# Side-chain substitutions in a minibinder against YfcL

## The starting interface

The starting design is a 93-residue, three-helix minibinder that lays its first and third helices against a mostly helical face of the YfcL protein from Alteromonadaceae. All structures and binding outcomes here are predictions, with no experimental measurements behind them.

Target sequence: MQHQDTQQNQEPHQAFEALVDTIQNKFDGVVEHGTDQELFIAGYLSGHFSLVVSQCQLQGEETAAALNTQMLASLDKAFADGELEEPDQQQVKAFWAACIQ

Starting binder sequence: MSELEEKFEEAEKLVNEITAILLKLEEPPKSRVEAFEKYMERLEELFEEIKEEAEDDDPELKELVDEAFDRIYDFIDDWSEKLKKRLEKREKQ

Here is the predicted structure of the unmutated complex.
Amino acid sequence: MQHQDTQQNQEPHQAFEALVDTIQNKFDGVVEHGTDQELFIAGYLSGHFSLVVSQCQLQGEETAAALNTQMLASLDKAFADGELEEPDQQQVKAFWAACIQ
Amino acid sequence: MSELEEKFEEAEKLVNEITAILLKLEEPPKSRVEAFEKYMERLEELFEEIKEEAEDDDPELKELVDEAFDRIYDFIDDWSEKLKKRLEKREKQ
Repeated sequence: MQHQDTQQNQEPHQAFEALVDTIQNKFDGVVEHGTDQELFIAGYLSGHFSLVVSQCQLQGEETAAALNTQMLASLDKAFADGELEEPDQQQVKAFWAACIQ
Repeated sequence: MSELEEKFEEAEKLVNEITAILLKLEEPPKSRVEAFEKYMERLEELFEEIKEEAEDDDPELKELVDEAFDRIYDFIDDWSEKLKKRLEKREKQ
């Protein structure tokens, strides 16, 4: 009898949680060493990240590719609503790209 | 699941609005304080609705929703404290 669903989900889940922790540590590192602008950028990403991680888990898509795709979609939606000026948008996307690499 | 997905989309918008207010690093005008409080109240209501719906459907789904609540509230608490500390340093200098 195949019981692969649980074990396969556990292994990708553990890898996903490690990725999430790595990214969260990069945001937290800005608190100790960053400028006010860098803190703003990390906080903005942290807010989006907090919900996007949960969405990936609820959809059963716990991969770096899914996280990046949904994170960019979340950011683009917020940018279209005019929440940030364009220089801040560029910094947000640049920092996210550095975090997910 | 369609209704739950719609509620998570609303939660995303609320978190974005809350985050934008938190990150201004300045004394907010009264209208922004009122918006923050309204968004927090709606967010709390929304998560209770999501949690209740998850309990009806699937206990494993409920755990994922509880974890999502915790992650978002921890973000709000953590970053509120971080920003408060940064503002206090600026006032002392």

Residues belong to the binder unless identified as the target's. On helix 1, Phe8 touches target Leu58, Glu12 and Asn16 make polar contacts, and Leu23 covers target Phe40, Gly43 and Tyr44. Helix 3 runs from Leu64, beside target Leu58, through Phe75 and Trp79 in the middle of the site, to Arg86, which pairs with target Asp36. Each candidate is built from the best design so far, called the template, and compared with it.

## The Leu64 edge and the face of helix 1

With Leu64→Tyr, the binder is predicted to grip the target less well. Leucine rests against target Gln57 and Leu58. The larger ring may fit poorly there, but this candidate cannot be placed reliably on the target, so its contacts offer no explanation. The starting design remains the template.

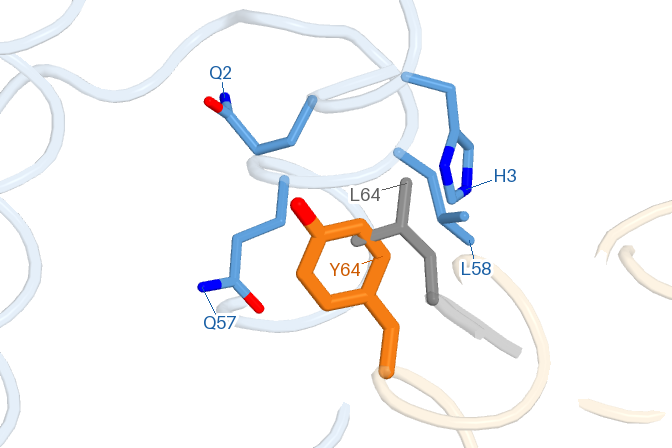
Leu64→Tyr near target Gln57 and Leu58, with the old side chain in gray, the new one in orange and target residues in blue. Each close-up shows one of several predicted models, with close polar atoms joined by dashes; the text goes by what most predictions agree on, which may be fewer bonds.

With Glu12→Gln + Asn16→Asp + Ala20→Leu, predicted affinity rises sharply. Gln12 stays against target Leu51 but gives up the hydrogen bond to target Ser74 and the salt bridge to target Lys77, which binder Glu9 takes over. Asp16 keeps the hydrogen bond to target His48, although its charge lies near the like charge of target Glu83. Leu20 reaches target Phe40, Tyr44 and Glu83, where alanine has no steady contact. Covering this aromatic patch plausibly helps, but no substitution is tested alone. All three enter the template.

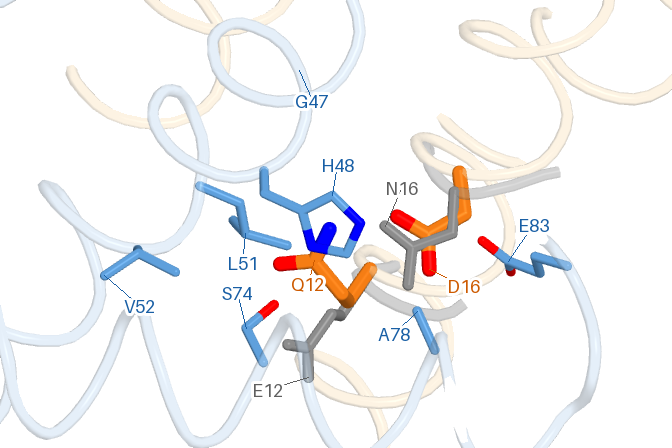
Glu12→Gln and Asn16→Asp with target His48, Leu51, Ser74 and Glu83.

## The middle of the site and its flanks

When Phe69→Trp + Phe75→His are put into the binder, computed affinity rises. Position 69 has no lasting target contact in either form. His75 preserves the packing on target Ser46 and Gly47, loses that on target Ser50, and adds a hydrogen bond to target Ser46. A polar ring may suit this serine-lined surface, though Trp69 could also contribute indirectly. Both are carried forward.

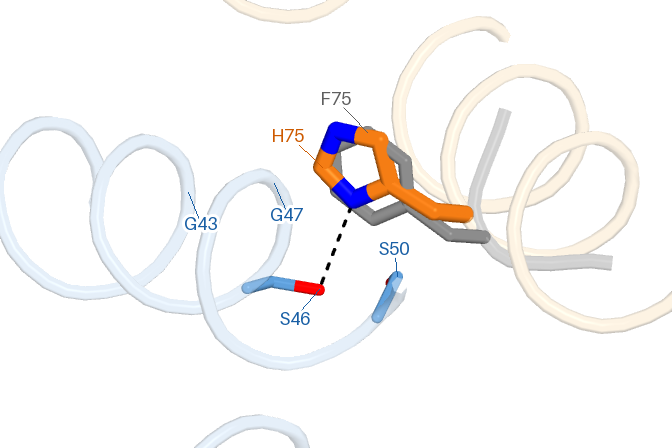
Phe75→His with target Gly43, Ser46, Gly47 and Ser50.

Introduced together, Leu25→Tyr + Leu64→Ala are a setback for predicted binding. In the loop after helix 1, Tyr25 loses leucine's contact with target Asp36. Ala64 still meets target Leu58 but offers less nonpolar surface. Either change could be responsible, and neither is kept.

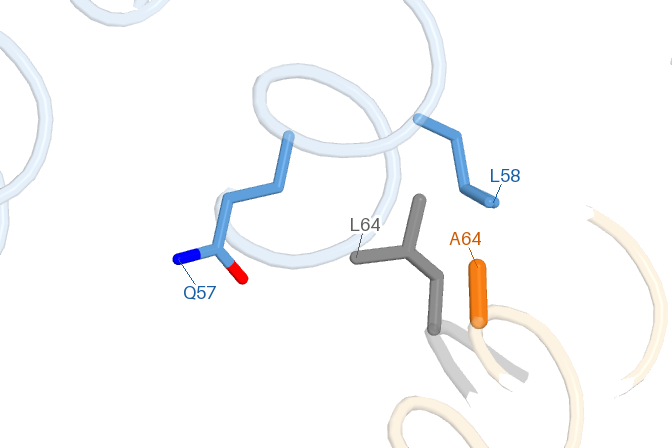
Leu64→Ala beside target Gln57 and Leu58.

Modelled binding after Leu23→Trp is essentially unchanged. Tryptophan holds on to target Phe40 and reaches target Asp36, but leaves target Gly43 and Tyr44. The extra bulk appears to trade one set of contacts for another, and the template retains leucine.

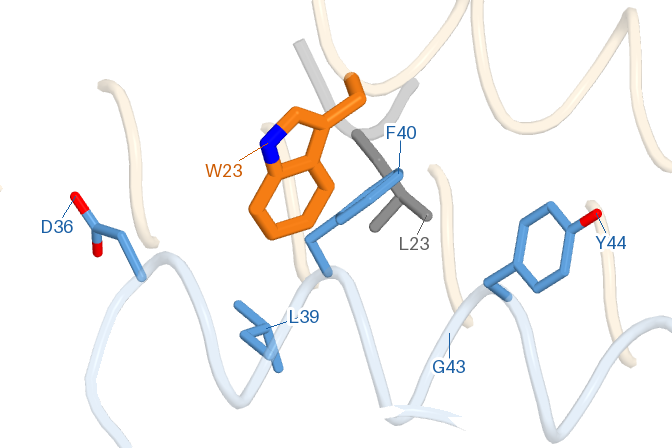
Leu23→Trp among target Asp36, Phe40, Gly43 and Tyr44.

As a result of Arg71→Leu + Arg90→Ala, predicted affinity decreases steeply. Arg71 forms a salt bridge with target Glu17 and lies against target Val53, whereas Leu71 only grazes target Gln57. Ala90 forfeits the salt bridge to target Asp36. Lost charge pairing is a likely cause, though the two shares cannot be separated. Both arginines stay.

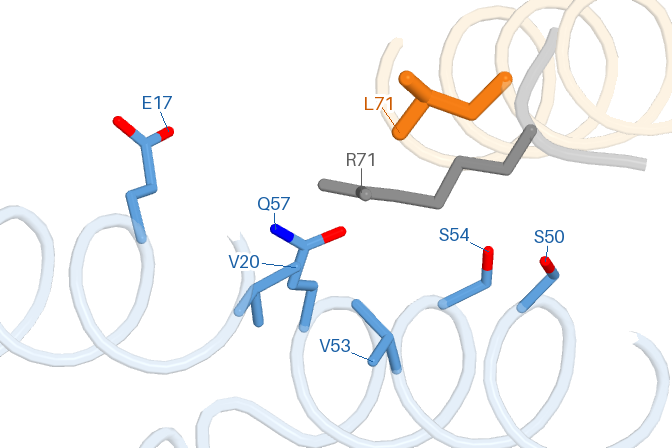
Arg71→Leu with target Glu17, Val53 and Gln57.

## Around target Leu51 and Leu58

With Ile72→Val, the binder is expected to grip the target better. Both side chains sit against target Leu51, so the contacts do not explain the gain. Valine is also nonpolar and branched, and being one carbon smaller it may fit more comfortably. Val72 joins the template.

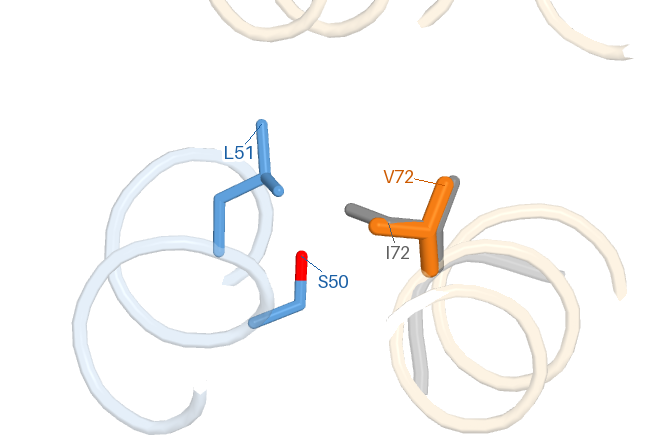
Ile72→Val next to target Ser50 and Leu51.

With Val15→Leu + Phe47→Ile, computed affinity falls. Leu15 keeps valine's contact with target Gly47 and extends to target Leu51, while Ile47, on helix 2, loses phenylalanine's faint contact with that leucine. Gln12 also stops packing against target His48. Crowding at position 15 or altered packing within the binder could account for the decline. The template is unchanged.

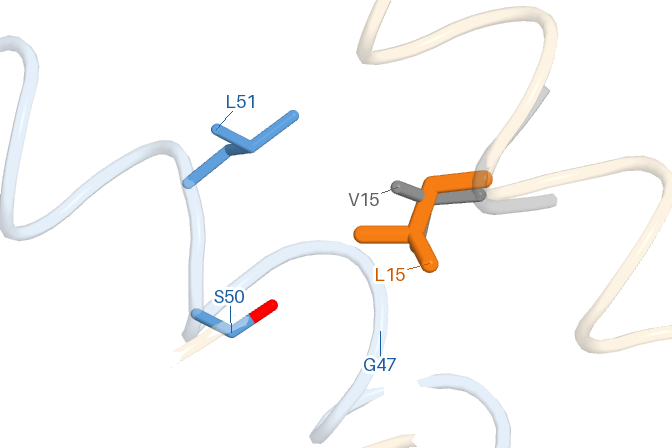
Val15→Leu with target Gly47, Ser50 and Leu51.

When Met1→Ser + Leu61→Thr are put into the binder, predicted affinity rises. Position 1 has no steady contact before or after, and Thr61 brushes target Leu58 just as leucine does. Nearby, Leu64 gains contact with target Gln57, but the contacts otherwise say little about the cause. Both substitutions are adopted.

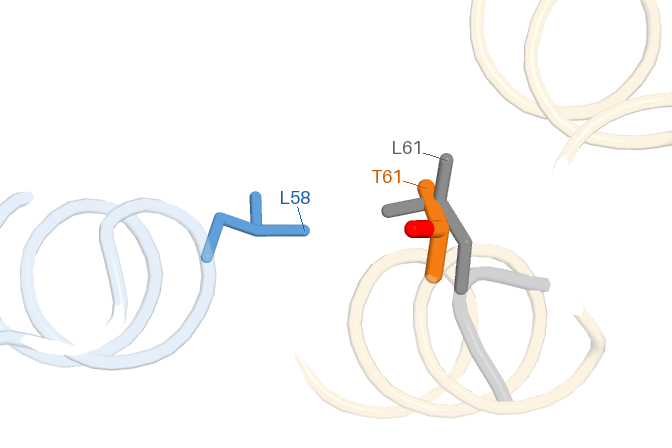
Leu61→Thr near target Leu58.

## The charged rim

Introduced into this binder, Glu37→Asn + Val65→Ala + Lys82→Thr are neutral for modelled binding. Position 37 does not engage the target, and Ala65 loses only a marginal contact with target Leu58. Thr82 exchanges lysine's salt bridge to target Asp28 and packing on target Val31 for contact with target Leu39. That bridge seems dispensable, or its loss is offset by new packing. The candidate is not taken forward.

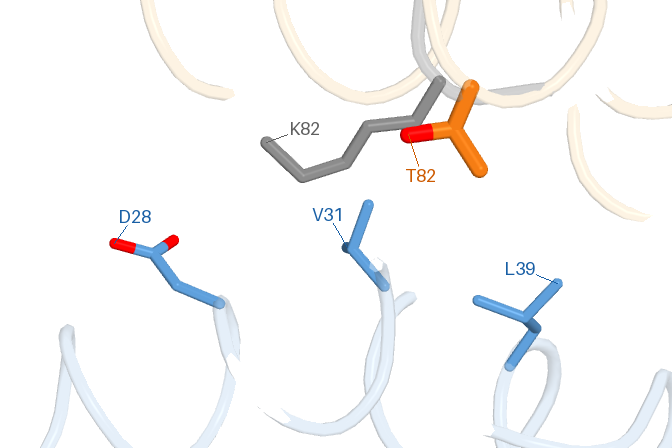
Lys82→Thr with target Asp28, Val31 and Leu39.

Predicted binding after Glu9→Trp + Leu20→Ile + Arg86→Asn is greatly reduced. Trp9 lies against target Lys77 and Ala78 but cannot form glutamate's salt bridge. Ile20 keeps target Phe40 while swapping target Tyr44 for target Glu83. Arg86 hydrogen-bonds to the backbone of target Val31 and Gly34, pairs with target Asp36 and rests on target Leu39; the short, neutral Asn86 retains only a glancing contact with that leucine. This is the most conspicuous loss, though its effect is not isolated. None of the three is kept.

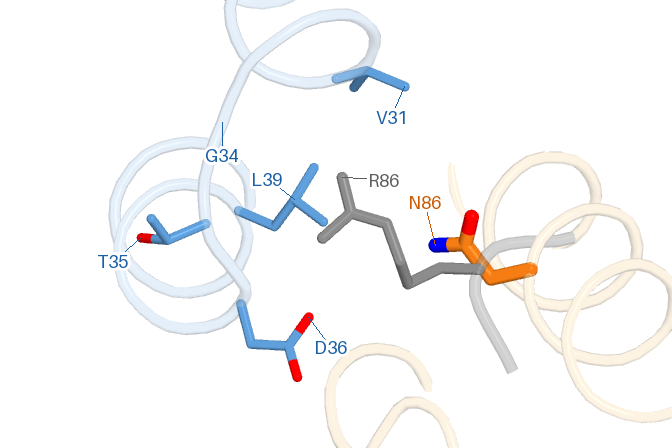
Arg86→Asn with target Val31, Gly34, Asp36 and Leu39.

## Along the central target helix

As a result of Phe8→Asn + Val72→Gln, computed affinity decreases markedly. Phe8 spans target Leu51, Gln55 and Leu58, while Asn8 finds no stable partner. Gln72 leaves target Leu51 and hydrogen-bonds to target Ser50. The binder shifts on the target, and Glu9 loses its salt bridge to target Lys77. The new hydrogen bond apparently cannot make up for uncovering the nonpolar patch, and the template stands.

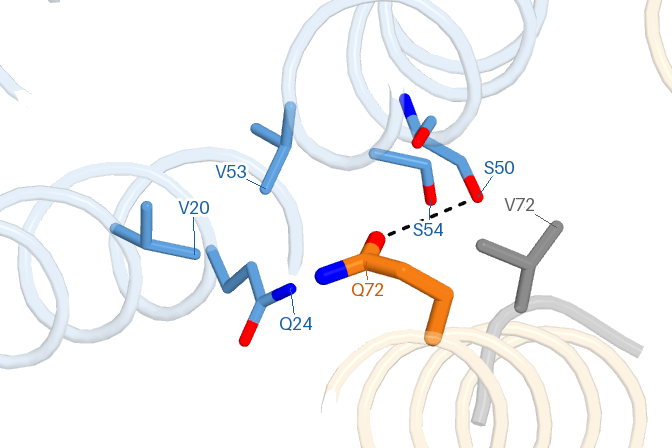
Val72→Gln near target Ser50, Val53 and Ser54, with the old binder laid onto the new pose.

With Thr19→Trp + Leu25→Tyr + Ala68→Leu, the binder is predicted to grip the target far less well. Thr19 and Ala68 only skim the surface, whereas Trp19 packs against target Gly43 and Gly47, and Leu68 against target Ser54 and Gln57. However, Tyr25 again loses target Asp36, Leu20 leaves target Phe40, and Leu64 leaves target Gln57. The larger side chains may gain their contacts at their neighbors' expense. The candidate is set aside.

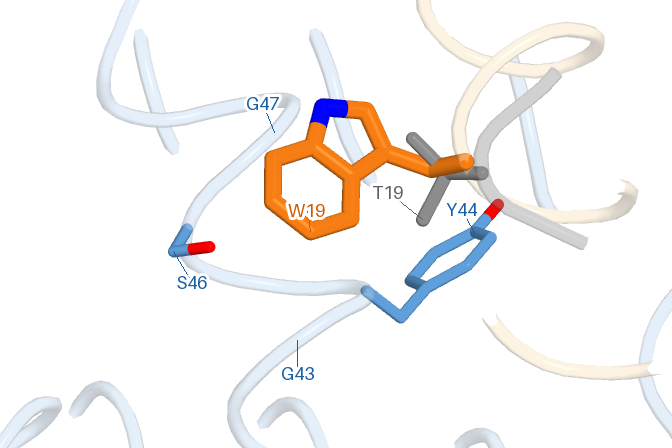
Thr19→Trp with target Gly43, Tyr44, Ser46 and Gly47.

With Leu23→Asn + His75→Phe + Trp79→Phe, modelled affinity falls a long way. Asn23 keeps target Phe40 but loses target Gly43 and Tyr44. Both phenylalanines still pack against the target, yet neither can replace the hydrogen bonds from His75 and Trp79 to target Ser46, or from His75 to the backbone of target Gly47. Phe79 also loses target Ala42. Like the earlier gain that accompanies His75, this suggests a preference for rings able to hydrogen-bond, although Asn23 may share the cost. The template keeps its residues.

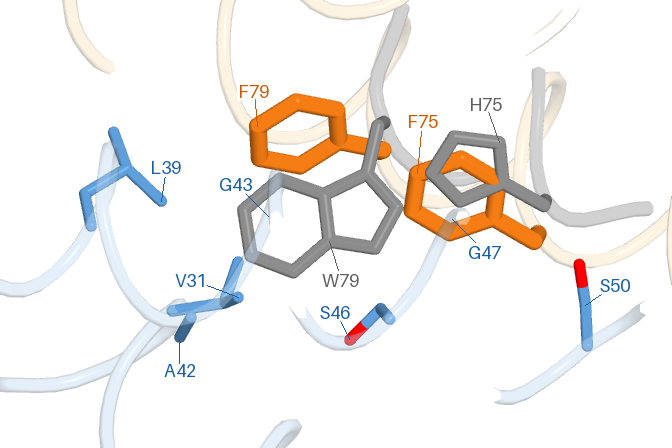
His75→Phe and Trp79→Phe with target Leu39, Ala42, Gly43, Ser46 and Gly47.

When Leu20→Arg + Leu25→His + Arg71→Asn are put into the binder, predicted affinity drops sharply. Arg20 abandons target Phe40 and Tyr44 and merely brushes target Glu83, forming no salt bridge. His25 loses target Asp36. Asn71 gives up the bridge to target Glu17 and the packing on target Ser50 and Val53, leaving only faint contacts. Both nonpolar burial and charge pairing probably suffer, and nothing is carried forward.

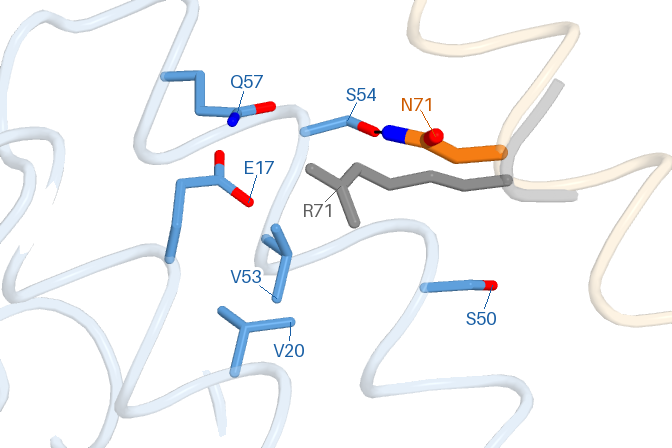
Arg71→Asn with target Glu17, Ser50, Val53, Ser54 and Gln57.

## The binder's outer surface

Introduced as a pair, Arg42→Glu + Lys84→Glu are neutral for computed binding. Neither position contacts the target steadily with either charge, which probably explains why the reversals are tolerated. The template stays as it is.

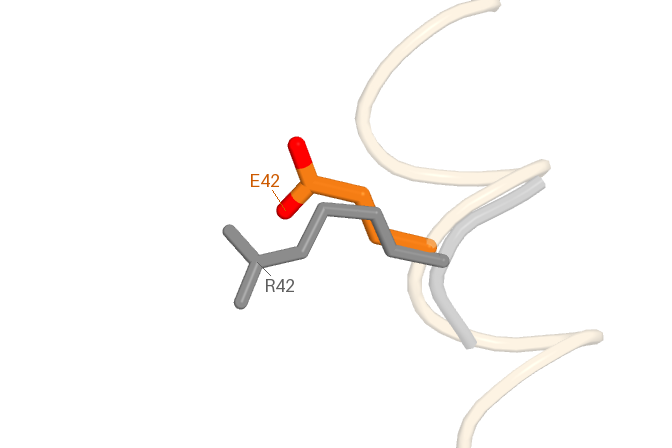
Arg42→Glu, with no target residue close enough to be drawn.

Predicted binding after Glu17→Gln + Lys92→Ala is about the same. Binder Gln17 lightly touches target Glu83, where the template's glutamate has no steady contact, and position 92 remains uninvolved. Removing a negative charge near this target acid brings no evident benefit, and neither substitution is retained.

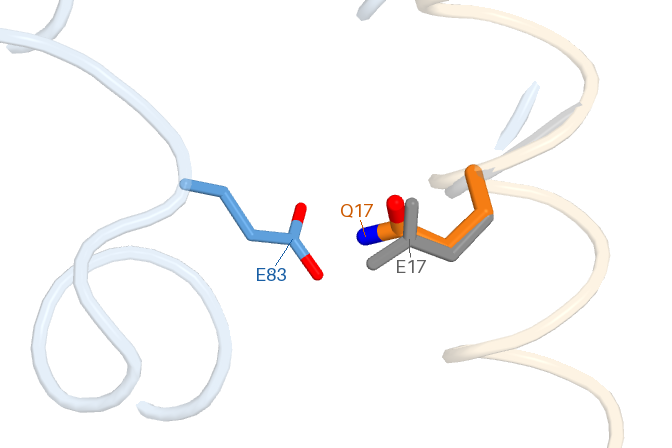
Binder Glu17→Gln near target Glu83.

## The whole interface

The best design carries Met1→Ser + Glu12→Gln + Asn16→Asp + Ala20→Leu + Leu61→Thr + Phe69→Trp + Ile72→Val + Phe75→His. It is predicted to bind far better than the starting design, and its interface is modelled with confidence.

Final binder sequence: SSELEEKFEEAQKLVDEITLILLKLEEPPKSRVEAFEKYMERLEELFEEIKEEAEDDDPETKELVDEAWDRVYDHIDDWSEKLKKRLEKREKQ

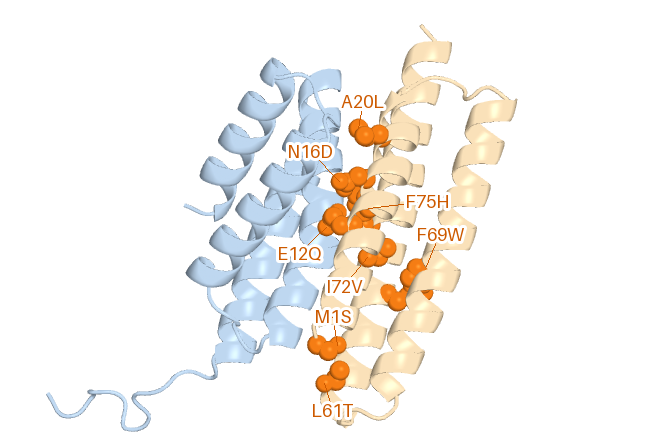
The final complex, with the target in pale blue, the binder in pale orange and side chains that differ from the start as orange spheres.

The predictions favor nonpolar cover over two target patches. Phe8, Val72 and Leu64 lie on the patch around target Leu51 and Leu58, while Leu20 and Leu23 cover target Phe40 and Tyr44. Single substitutions favor valine over isoleucine at position 72 and leucine over tyrosine at 64, and indicate room for tryptophan at 23. The other preferences are inferred from grouped changes and are less certain.

Between the patches, the favored residues combine packing with hydrogen bonding: His75 and Trp79 at target Ser46, and Gln12 and Asp16 at target Gly47 and His48. At the rim, long positive side chains meet target acids, with Arg71 reaching target Glu17 and both Arg86 and Arg90 reaching target Asp36. Leu25 also rests on that aspartate, and Glu9 pairs with target Lys77.

The predictions argue against shortening these arginines, placing polar residues on the nonpolar patches, replacing Leu25 with a ring, or adding bulk at positions 15, 19 and 68. Overall, they favor side chains that match the local chemistry of the target while leaving neighboring contacts in place.